Designing a minibinder for a Vibrionaceae acetyltransferase

The target is a GCN5 family acetyltransferase from Vibrionaceae.

Target sequence: MEISIINLNESHARSISKLISPLVEKYIFPTIDISMRHILLDSMSTENIEKYLASDYQYIGAFNEKSEIVGVAAIRGGTHLYHLFVRDDYQGNGLSRQLWQQIKYEVIDEKHPGRFTVNSSVNAESVYLKLGFQRMDGIRNRNGMVDIPMVLEPA

Starting binder: MRSRRDRPMSESDRRLVETFEEMARNGNFTPEELEDLFEMFLELAEEMPASDAAIRELRRIYRRYLRKVEQ

Folding the sequences together gives this model.
């Protein structure tokens, strides 16, 4: 399996949305209230991802031999891990760790505080625990929008 | 790049504001639940990022419906 990882730009917004949206439906929707599903999914629309790419977000994408996007990571402001998604058929092979290590490497410099955050879905917590994140205050439930704020402290 | 302060509300900004107002209008929220909803929408607005006009509208809607809930 040959994977290339590159920095993404606005031209990739549709591809990112097409990758992420079905994964959100499959893995995140079951853990949030039905009334919150459209809010979450709309945040991952092509239009919104275009806005993220035009602002202080950095996206990287993993591509297979067919030039299909199979994984994505995004960090906001160099410290907040915003997206980490891997297509179903590429899961279980360390690609999430590879994406995380790559985007972390690209944002770390002498000025970086070494602290990262993520708002994990319930189903993704184990992935972030293995990456070294820990819960900040437990599970957060805001009117049925459920997540787990987590932090990675500097070594 | 132009500041988000200087831009009119985008289509996505309008959808965010309209969704919040629809939920605030139609929900039977306690004051605490309405505040939680509002803070969630402010977080979404910051993440987009939304225009300053959109953020002002979220606050206006929140204050309006908070007064109604407290009556």
């Amino acid at each position: 399996m040959e994977i290339s990882i590159i920095n993404l730009n606005e031209s990739h917004a549709r591809s990112i949305s097409k990758l992420i949206s079905p994964l959100v439906e499959k893995y995140i929707f079951p853990t949030i209230d039905i009334s919150m599903r459209h809010i979450l999914l709309d945040s991952m629309s092509t239009e919104n991802i275009e806005k993220y790419l035009a602002s202080d977000y950095q996206y990287i994408g993993a591509f297979n031999e067919k030039s299909e996007i199979v994984g994505v990571a995004a960090i906001r402001g160099g410290t907040h891990l915003y997206h980490l998604f891997v297509r179903d058929d590429y899961q279980g092979n360390g690609l999430s760790r590879q994406l995380w290590q790559q985007i972390k490497y690209e944002v770390i410099d002498e000025k970086h505080p070494g602290r990262f955050t993520v708002n994990s879905s319930v189903n993704a917590e184990s992935v972030y625990l293995k990456l070294g994140f820990q819960r900040m205050d437990g599970i957060r439930n805001r009117n049925g929008m459920v997540d787990i704020p987590m932090v990675l402290e500097p070594a | 790049m132009r500041s988000r302060r200087d831009r009119p509300m985008s289509e996505s900004d309008r959808r965010l504001v309209e969704t919040f107002e629809e939920m605030a209008r139609n929900g039977n929220f306690t004051p605490e639940e309405l505040e939680d909803l509002f803070e969630m929408f402010l977080e979404l607005a910051e993440e987009m990022p939304a225009s300053d006009a959109a953020i002002r509208e979220l606050r206006r809607i929140y204050r309006r419906y908070l007064r109604k809930v407290e009556q």

Every structure and binding outcome here is a prediction, with no laboratory measurement behind it.

We begin with the starting binder as the template and make M23E and E43P. Met23 rests against the target's Met36, while Glu43 forms salt bridges with its Arg140 and Arg142. The candidate is predicted to bind far worse, and no reliable placement emerges. Proline removes the charge and probably disrupts the second helix, while glutamate is a poor partner for methionine.

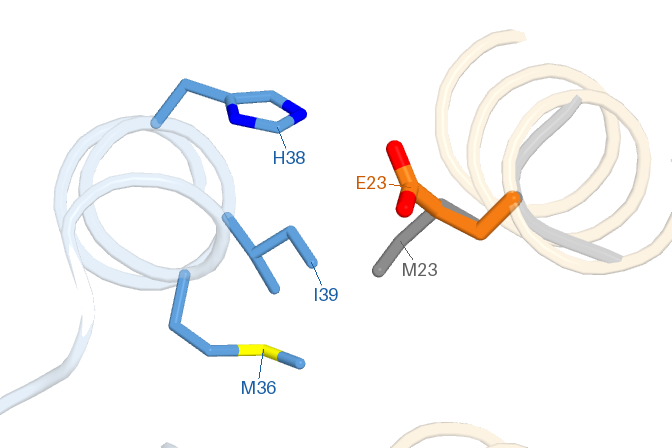
M23E, overlaid on the template's pose near Met36, His38 and Ile39, with the old side chain gray, the new one orange and target residues blue. Here and below, any dashes link polar atoms that lie close in one sampled model; the text goes by what most predictions agree on, which may be fewer bonds.

Next come D13E, R15E and F41M. Asp13 pairs with the target's Lys51, Arg15 with its Asp42 and Glu47, and Phe41 leans on its Ile39. These replacements are predicted to be strongly deleterious. The binder's position becomes uncertain, plausibly because Glu15 would face acids that repel it.

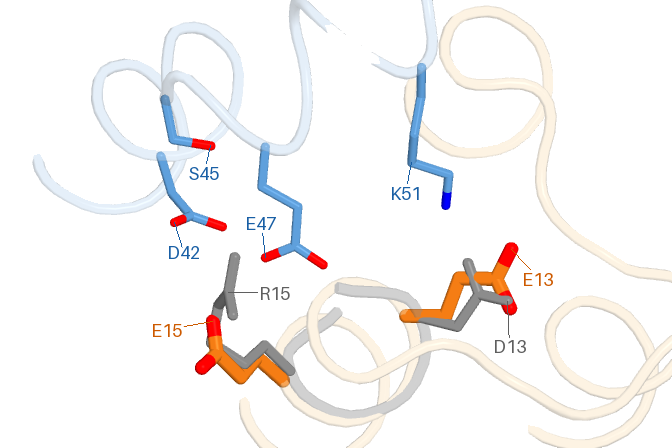
R15E and D13E, overlaid on the template's pose near target Asp42, Ser45, Glu47 and Lys51.

Now consider R15V, M40F and E43D. Arg15 and Glu43 supply the salt bridges we have met, and Met40 nestles among the target's Met36, Arg142 and Met145. Predicted binding falls sharply, leaving no dependable arrangement. Valine has no charge and aspartate has less reach, so both sets of bridges may suffer; the phenylalanine cannot be judged separately.

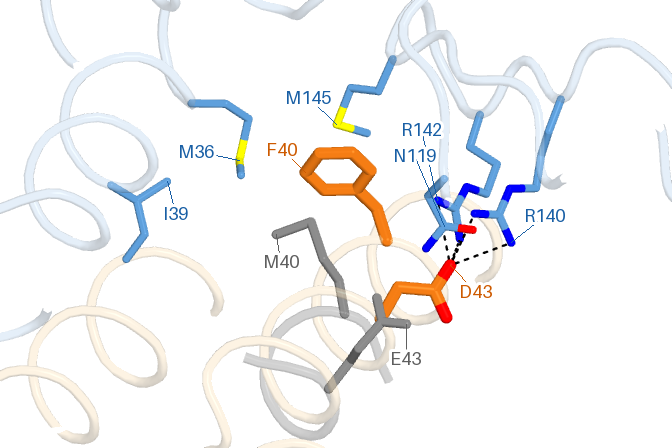
M40F and E43D, with target Met36, Arg140, Arg142 and Met145.

The next candidate carries E11H, F41H and E47D. Glu11 grazes the target's Glu47, and Phe41 covers its Ile39. The binder's own Glu47 lies against target Tyr82 and has a backbone hydrogen bond with target Tyr57. The set is predicted to be very damaging. Asp47 keeps that bond and pairs with target Arg76, but leaves Tyr82. His41 only brushes Ile39, and the binder's Glu43 loses Arg140. The new bridge apparently cannot offset these losses.

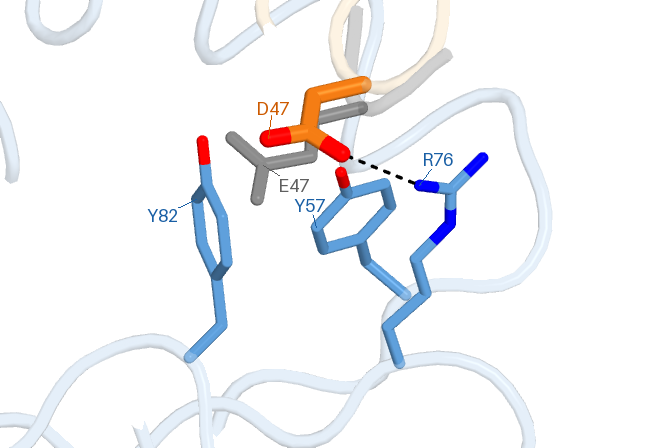
E47D, with target Tyr57, Arg76 and Tyr82.

Take R15Q, F29N and E46R. Beside Arg15's salt bridges, the contacts at stake are faint: Phe29 with the target's Asn143, and Glu46 with its Arg76. Much worse binding is predicted. Gln15 retains just a hydrogen bond to target Asp42, Arg46 finds no partner, and the binder's Ser12 loses its backbone bond and packing with target Glu47. Hydrogen bonds appear elsewhere, but probably do not make up for the lost charge pairing.

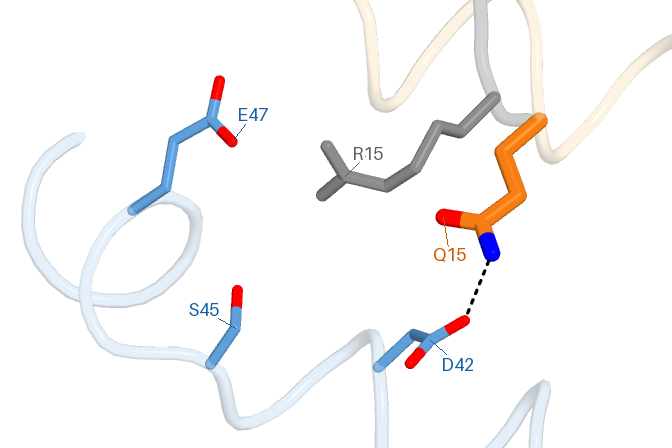
R15Q, with target Asp42, Ser45 and Glu47.

We turn to S12D, E47L and M48F. Ser12 hydrogen-bonds with the target's Glu47 and Lys51, the binder's Glu47 meets Tyr57 and Tyr82, and Met48 skims the target's Asn48, Lys51, Tyr52 and Tyr57. The combination is predicted to be highly deleterious, with no trustworthy complex. Asp12 may be repelled by the target's glutamate, and phenylalanine may crowd its site.

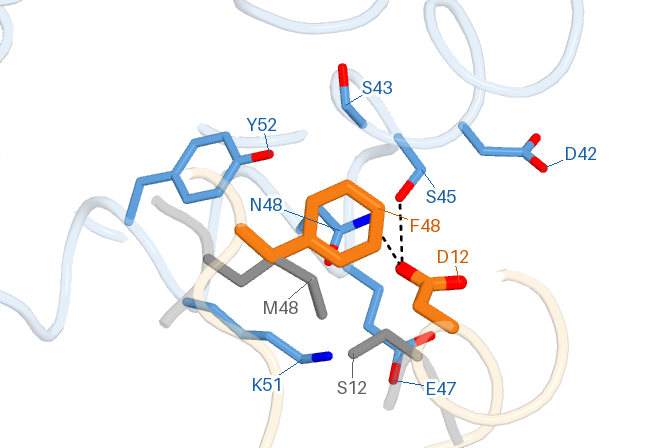
S12D and M48F, with target Glu47, Asn48, Lys51 and Tyr52.

E11A and L44D alter light contacts, Glu11 with the target's Glu47 and Leu44 with its Ile39. This candidate is predicted to bind far worse and has no well-defined position. A likely cause is the cost of burying aspartate beside a hydrophobic residue.

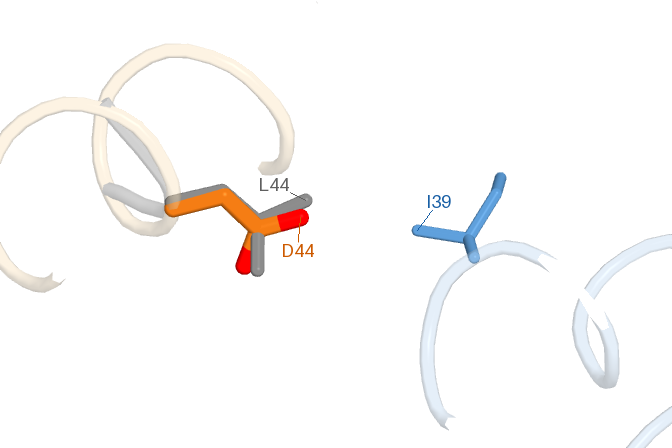
L44D, overlaid on the template's pose beside target Ile39.

With E11Q and R15Y, we replace the glutamate skirting target Glu47 and the arginine bridging target Asp42 and Glu47. The pair is predicted to be severely damaging. Gln11 makes no lasting contact, and Tyr15 merely grazes the target's His38 and Asp42. An aromatic ring seems a poor substitute for positive charge here.

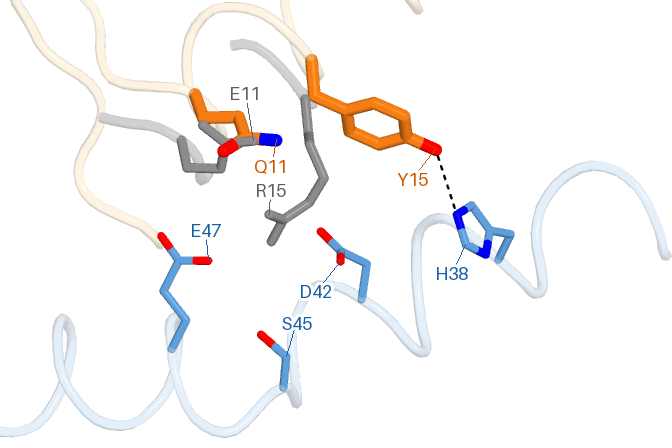
R15Y and E11Q, with target His38, Asp42, Ser45 and Glu47.

E43D, E47Q and P49G change the binder's contacts with the target's Arg140 and Arg142, its Tyr57 and Tyr82, and its Ser55, respectively. They are predicted to be strongly deleterious, and the placement is unresolved. Shortening one acid and neutralizing another may weaken attraction to the nearby arginines, while glycine could loosen the loop.

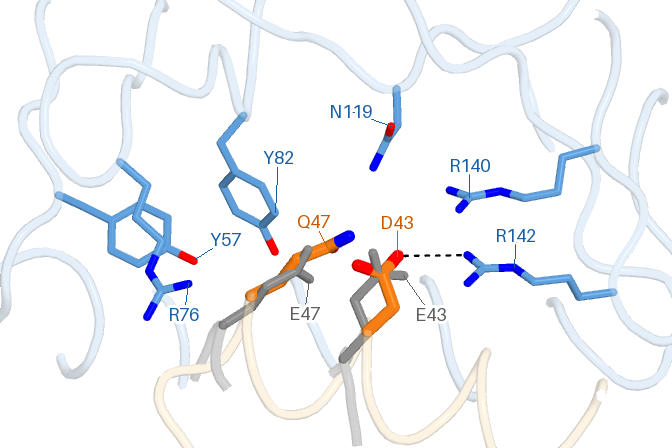
E47Q and E43D, with target Tyr57, Arg76, Tyr82, Arg140 and Arg142.

Then we have F29I and E47V. Phe29 just reaches the target's Asn143, and Glu47 adjoins its Tyr57 and Tyr82. The candidate is predicted to bind much worse. Ile29 has no persistent partner, and Val47 keeps the backbone bond but trades Tyr82 for target Arg76. As with aspartate, a shorter side chain seems unable to reach that ring.

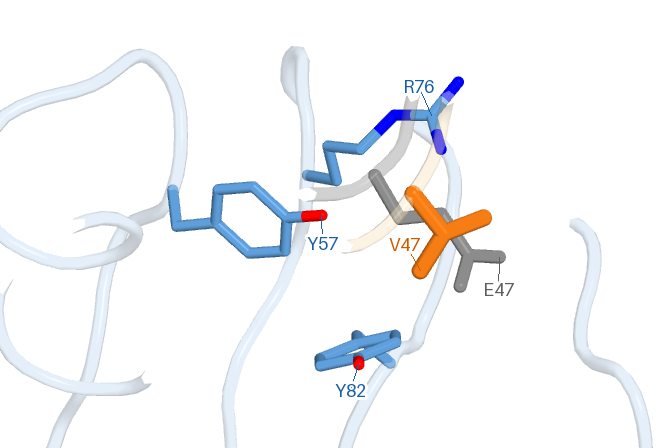
E47V, with target Tyr57, Arg76 and Tyr82.

Another candidate combines E11A, R15K and L37Y. Glu11 and Arg15 face the target's acidic patch, and Leu37 lightly meets its Met36 and Asn143. Predicted binding is far worse, with no credible placement. Lysine preserves the charge but may not span the acids as arginine's broad tip does; tyrosine's bulk could equally be responsible.

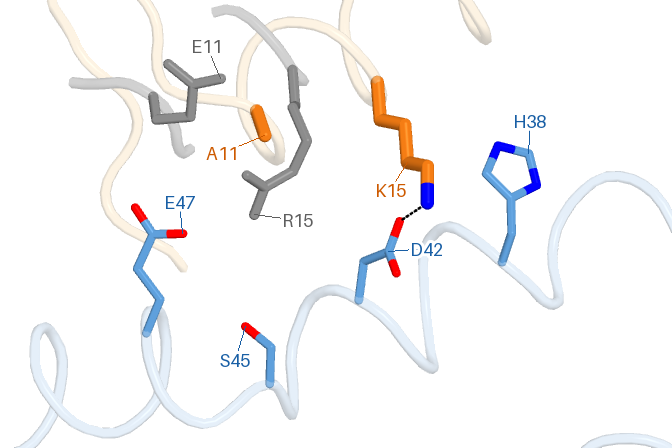
R15K and E11A, with target His38, Asp42, Ser45 and Glu47.

Now we make E18R and M48Q. Glu18 has no regular target partner, and Met48 sits loosely by the target's Asn48, Lys51, Tyr52 and Tyr57. The pair is predicted to be beneficial and enters the template. Gln48 fits against Asn48 and Tyr52, and the binder's Pro49 gains a backbone hydrogen bond with Lys51, although its Ser10 loses a bond there. Arg18 stays off the target, so an amide suited to this polar surface is the likelier explanation, though it is not tested alone.

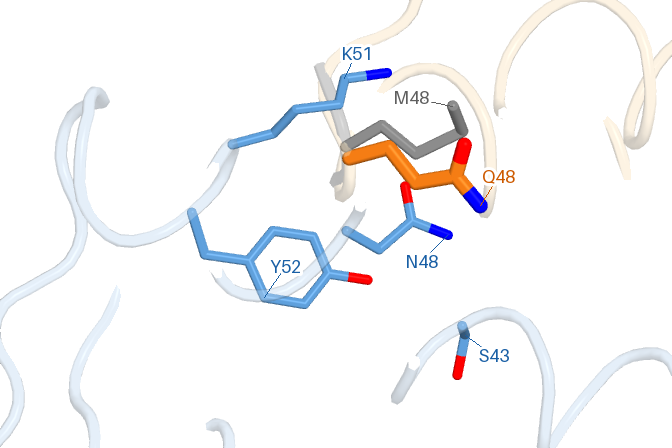
M48Q, with target Ser43, Asn48, Lys51 and Tyr52.

To this template we add S10K, M23Y and F29N. Ser10 lies at the edge of the target's Glu47 and Lys51, Met23 contacts its Met36 and Ile39, and Phe29 brushes its Asn143. The result is predicted to be very damaging. The binder shifts: Tyr23 hydrogen-bonds with target Asp33 and Ser35, Asn29 loses touch, and Ser12 leaves target Glu47. Lys10 sits close to Lys51, and that repulsion may outweigh the new bonds.

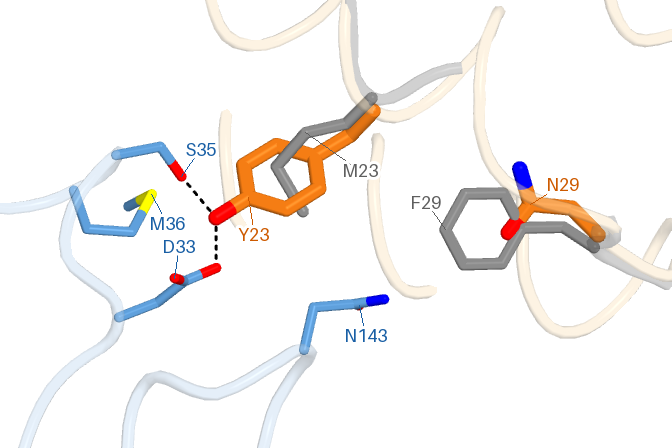
M23Y and F29N, with target Asp33, Ser35, Met36 and Asn143 and the old binder overlaid on the new pose.

Consider R5Q, E43S and E47I. Arg5 lies near the target's like-charged Arg76, Glu43 pairs with its Arg140 and Arg142, and Glu47 meets its Tyr57 and Tyr82. The candidate is predicted to bind far worse, and its location is in doubt. Any relief from repulsion is probably small beside the loss of both glutamates.

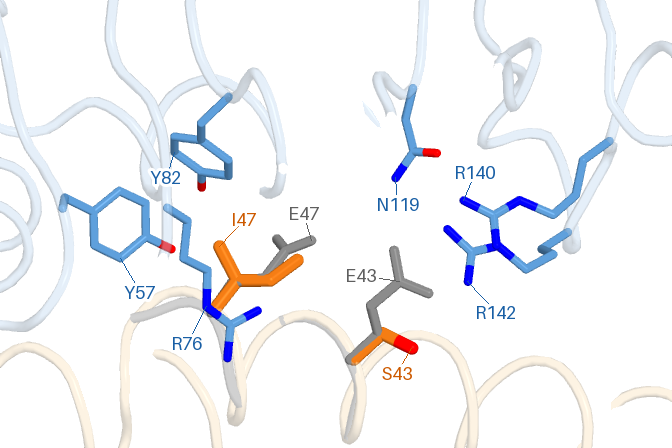
E47I and E43S, overlaid on the template's pose near target Tyr57, Tyr82, Arg140 and Arg142.

Next are L44V and Q48K. Leu44 grazes the target's Ile39, and Gln48 rests against its Asn48 and Tyr52. These replacements are predicted to be markedly deleterious. Val44 falls short of the target, while Lys48 keeps Tyr52 but brings positive charge close to Lys51. Poorer filling and repulsion could both contribute.

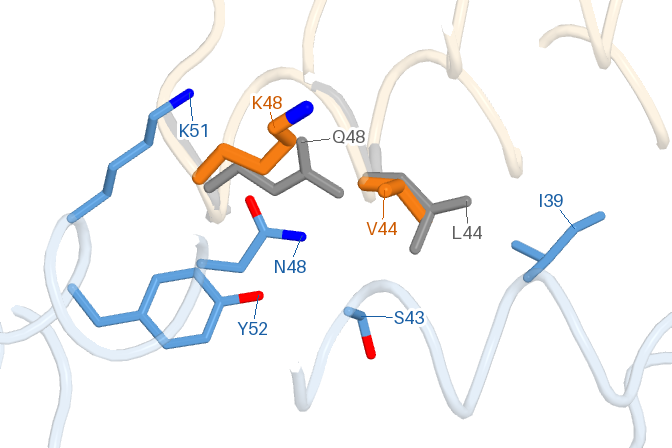
Q48K and L44V, with target Ile39, Asn48, Lys51 and Tyr52.

We try S10M, E11R and Q48M. Ser10 and Glu11 touch the target's Glu47 lightly, and Gln48 engages its Asn48 and Tyr52. Much worse binding is predicted. Met10 settles against Glu47 while the binder's Ser12 lets go of it, and Arg11 remains peripheral. Met48 returns to its loose contacts, which supports, without proving, a preference for glutamine.

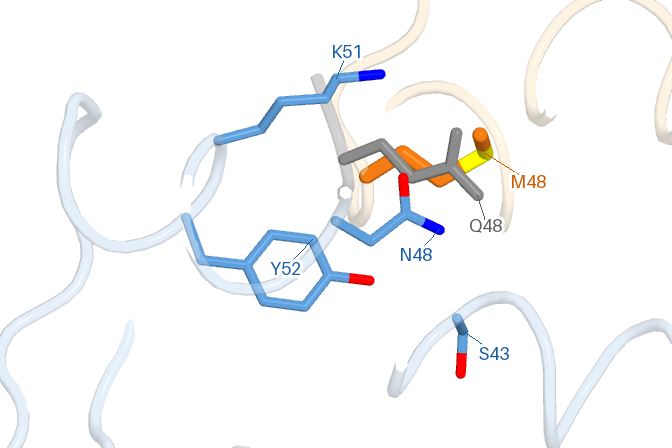
Q48M, with target Ser43, Asn48, Lys51 and Tyr52.

Here are M23K, M40F and P49V. Met23 lies on the target's Met36 and Ile39, Met40 among its Met36, Arg142 and Met145, and Pro49 has a backbone bond with its Lys51. Together they are predicted to be advantageous, and the template takes all three. Lys23 hydrogen-bonds with target Ser35 and Asn143, Phe40 keeps methionine's neighbors, and Val49 leans on target Lys51 and Tyr52. The binder's Leu16, Thr19 and Leu37 gain contacts, while its Ser12 leaves target Glu47. Lysine's reach and a broader packing surface may both help. The earlier setback with M40F therefore probably came from its companions.

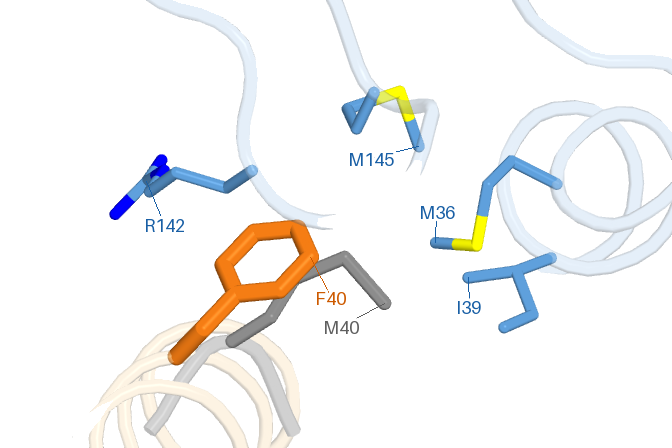
M40F, with target Met36, Ile39, Arg142 and Met145.

We move to D13E, L44M and R64E. Asp13 now only just reaches the target's Lys51, Leu44 skims its Met36 and Ile39, and Arg64 has no consistent target contact. This candidate is predicted to bind better and becomes the template. Glu13 restores the salt bridge with Lys51, Met44 fits against Met36 and Ile39, and Glu64 stays clear of the target. The longer side chains at 13 and 44 plausibly close small gaps, though their effects are not separated.

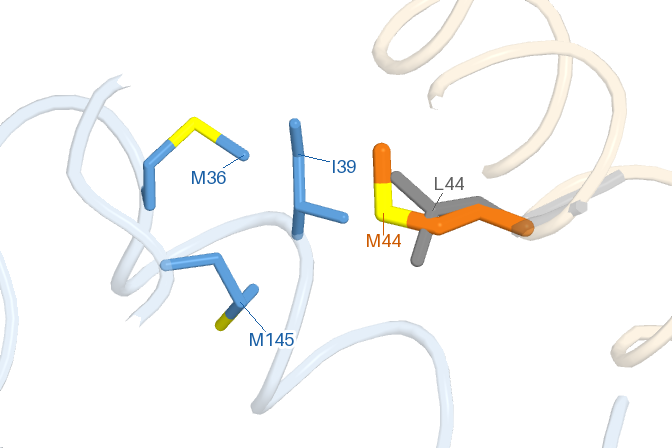
L44M, with target Met36, Ile39 and Met145.

That template is the best design overall. It carries D13E, E18R, M23K, M40F, L44M, M48Q, P49V and R64E, has a confidently modelled interface, and is predicted to bind far better than the starting binder.

Final binder: MRSRRDRPMSESERRLVRTFEEKARNGNFTPEELEDLFEFFLEMAEEQVASDAAIRELRRIYREYLRKVEQ

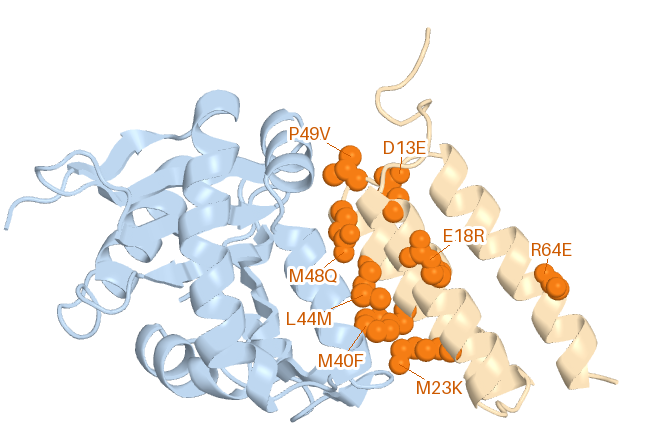
The final complex, with the target pale blue, the binder pale orange and the side chains that differ from the start as orange spheres.

So what does this target want? With the caution that replacements always came in groups, the predictions favor a hydrophobic center: binder Leu16, Phe40, Phe41 and Met44 over the target's Met36, Ile39 and Met145. Around it they favor long, complementary charges, with binder Arg15 facing Asp42, Glu13 facing Lys51 and Glu43 facing Arg142. The binder's Glu47 adds reach to target Tyr82 and a backbone bond with Tyr57.

At the edges, they favor hydrogen-bonding side chains: binder Ser12 for the target's Asn48, Thr19 for its His38, and Lys23 for its Ser35 and Asn143, where binder Leu37 also rests. Binder Gln48 and Val49 suit the surface around target Tyr52.

The predictions argue against replacing binder Arg15, Glu43 or Glu47, even conservatively, since every candidate that does so fares far worse. They also disfavor an acidic or smaller residue at binder position 44, and lysine at 10 or 48, next to the target's Lys51.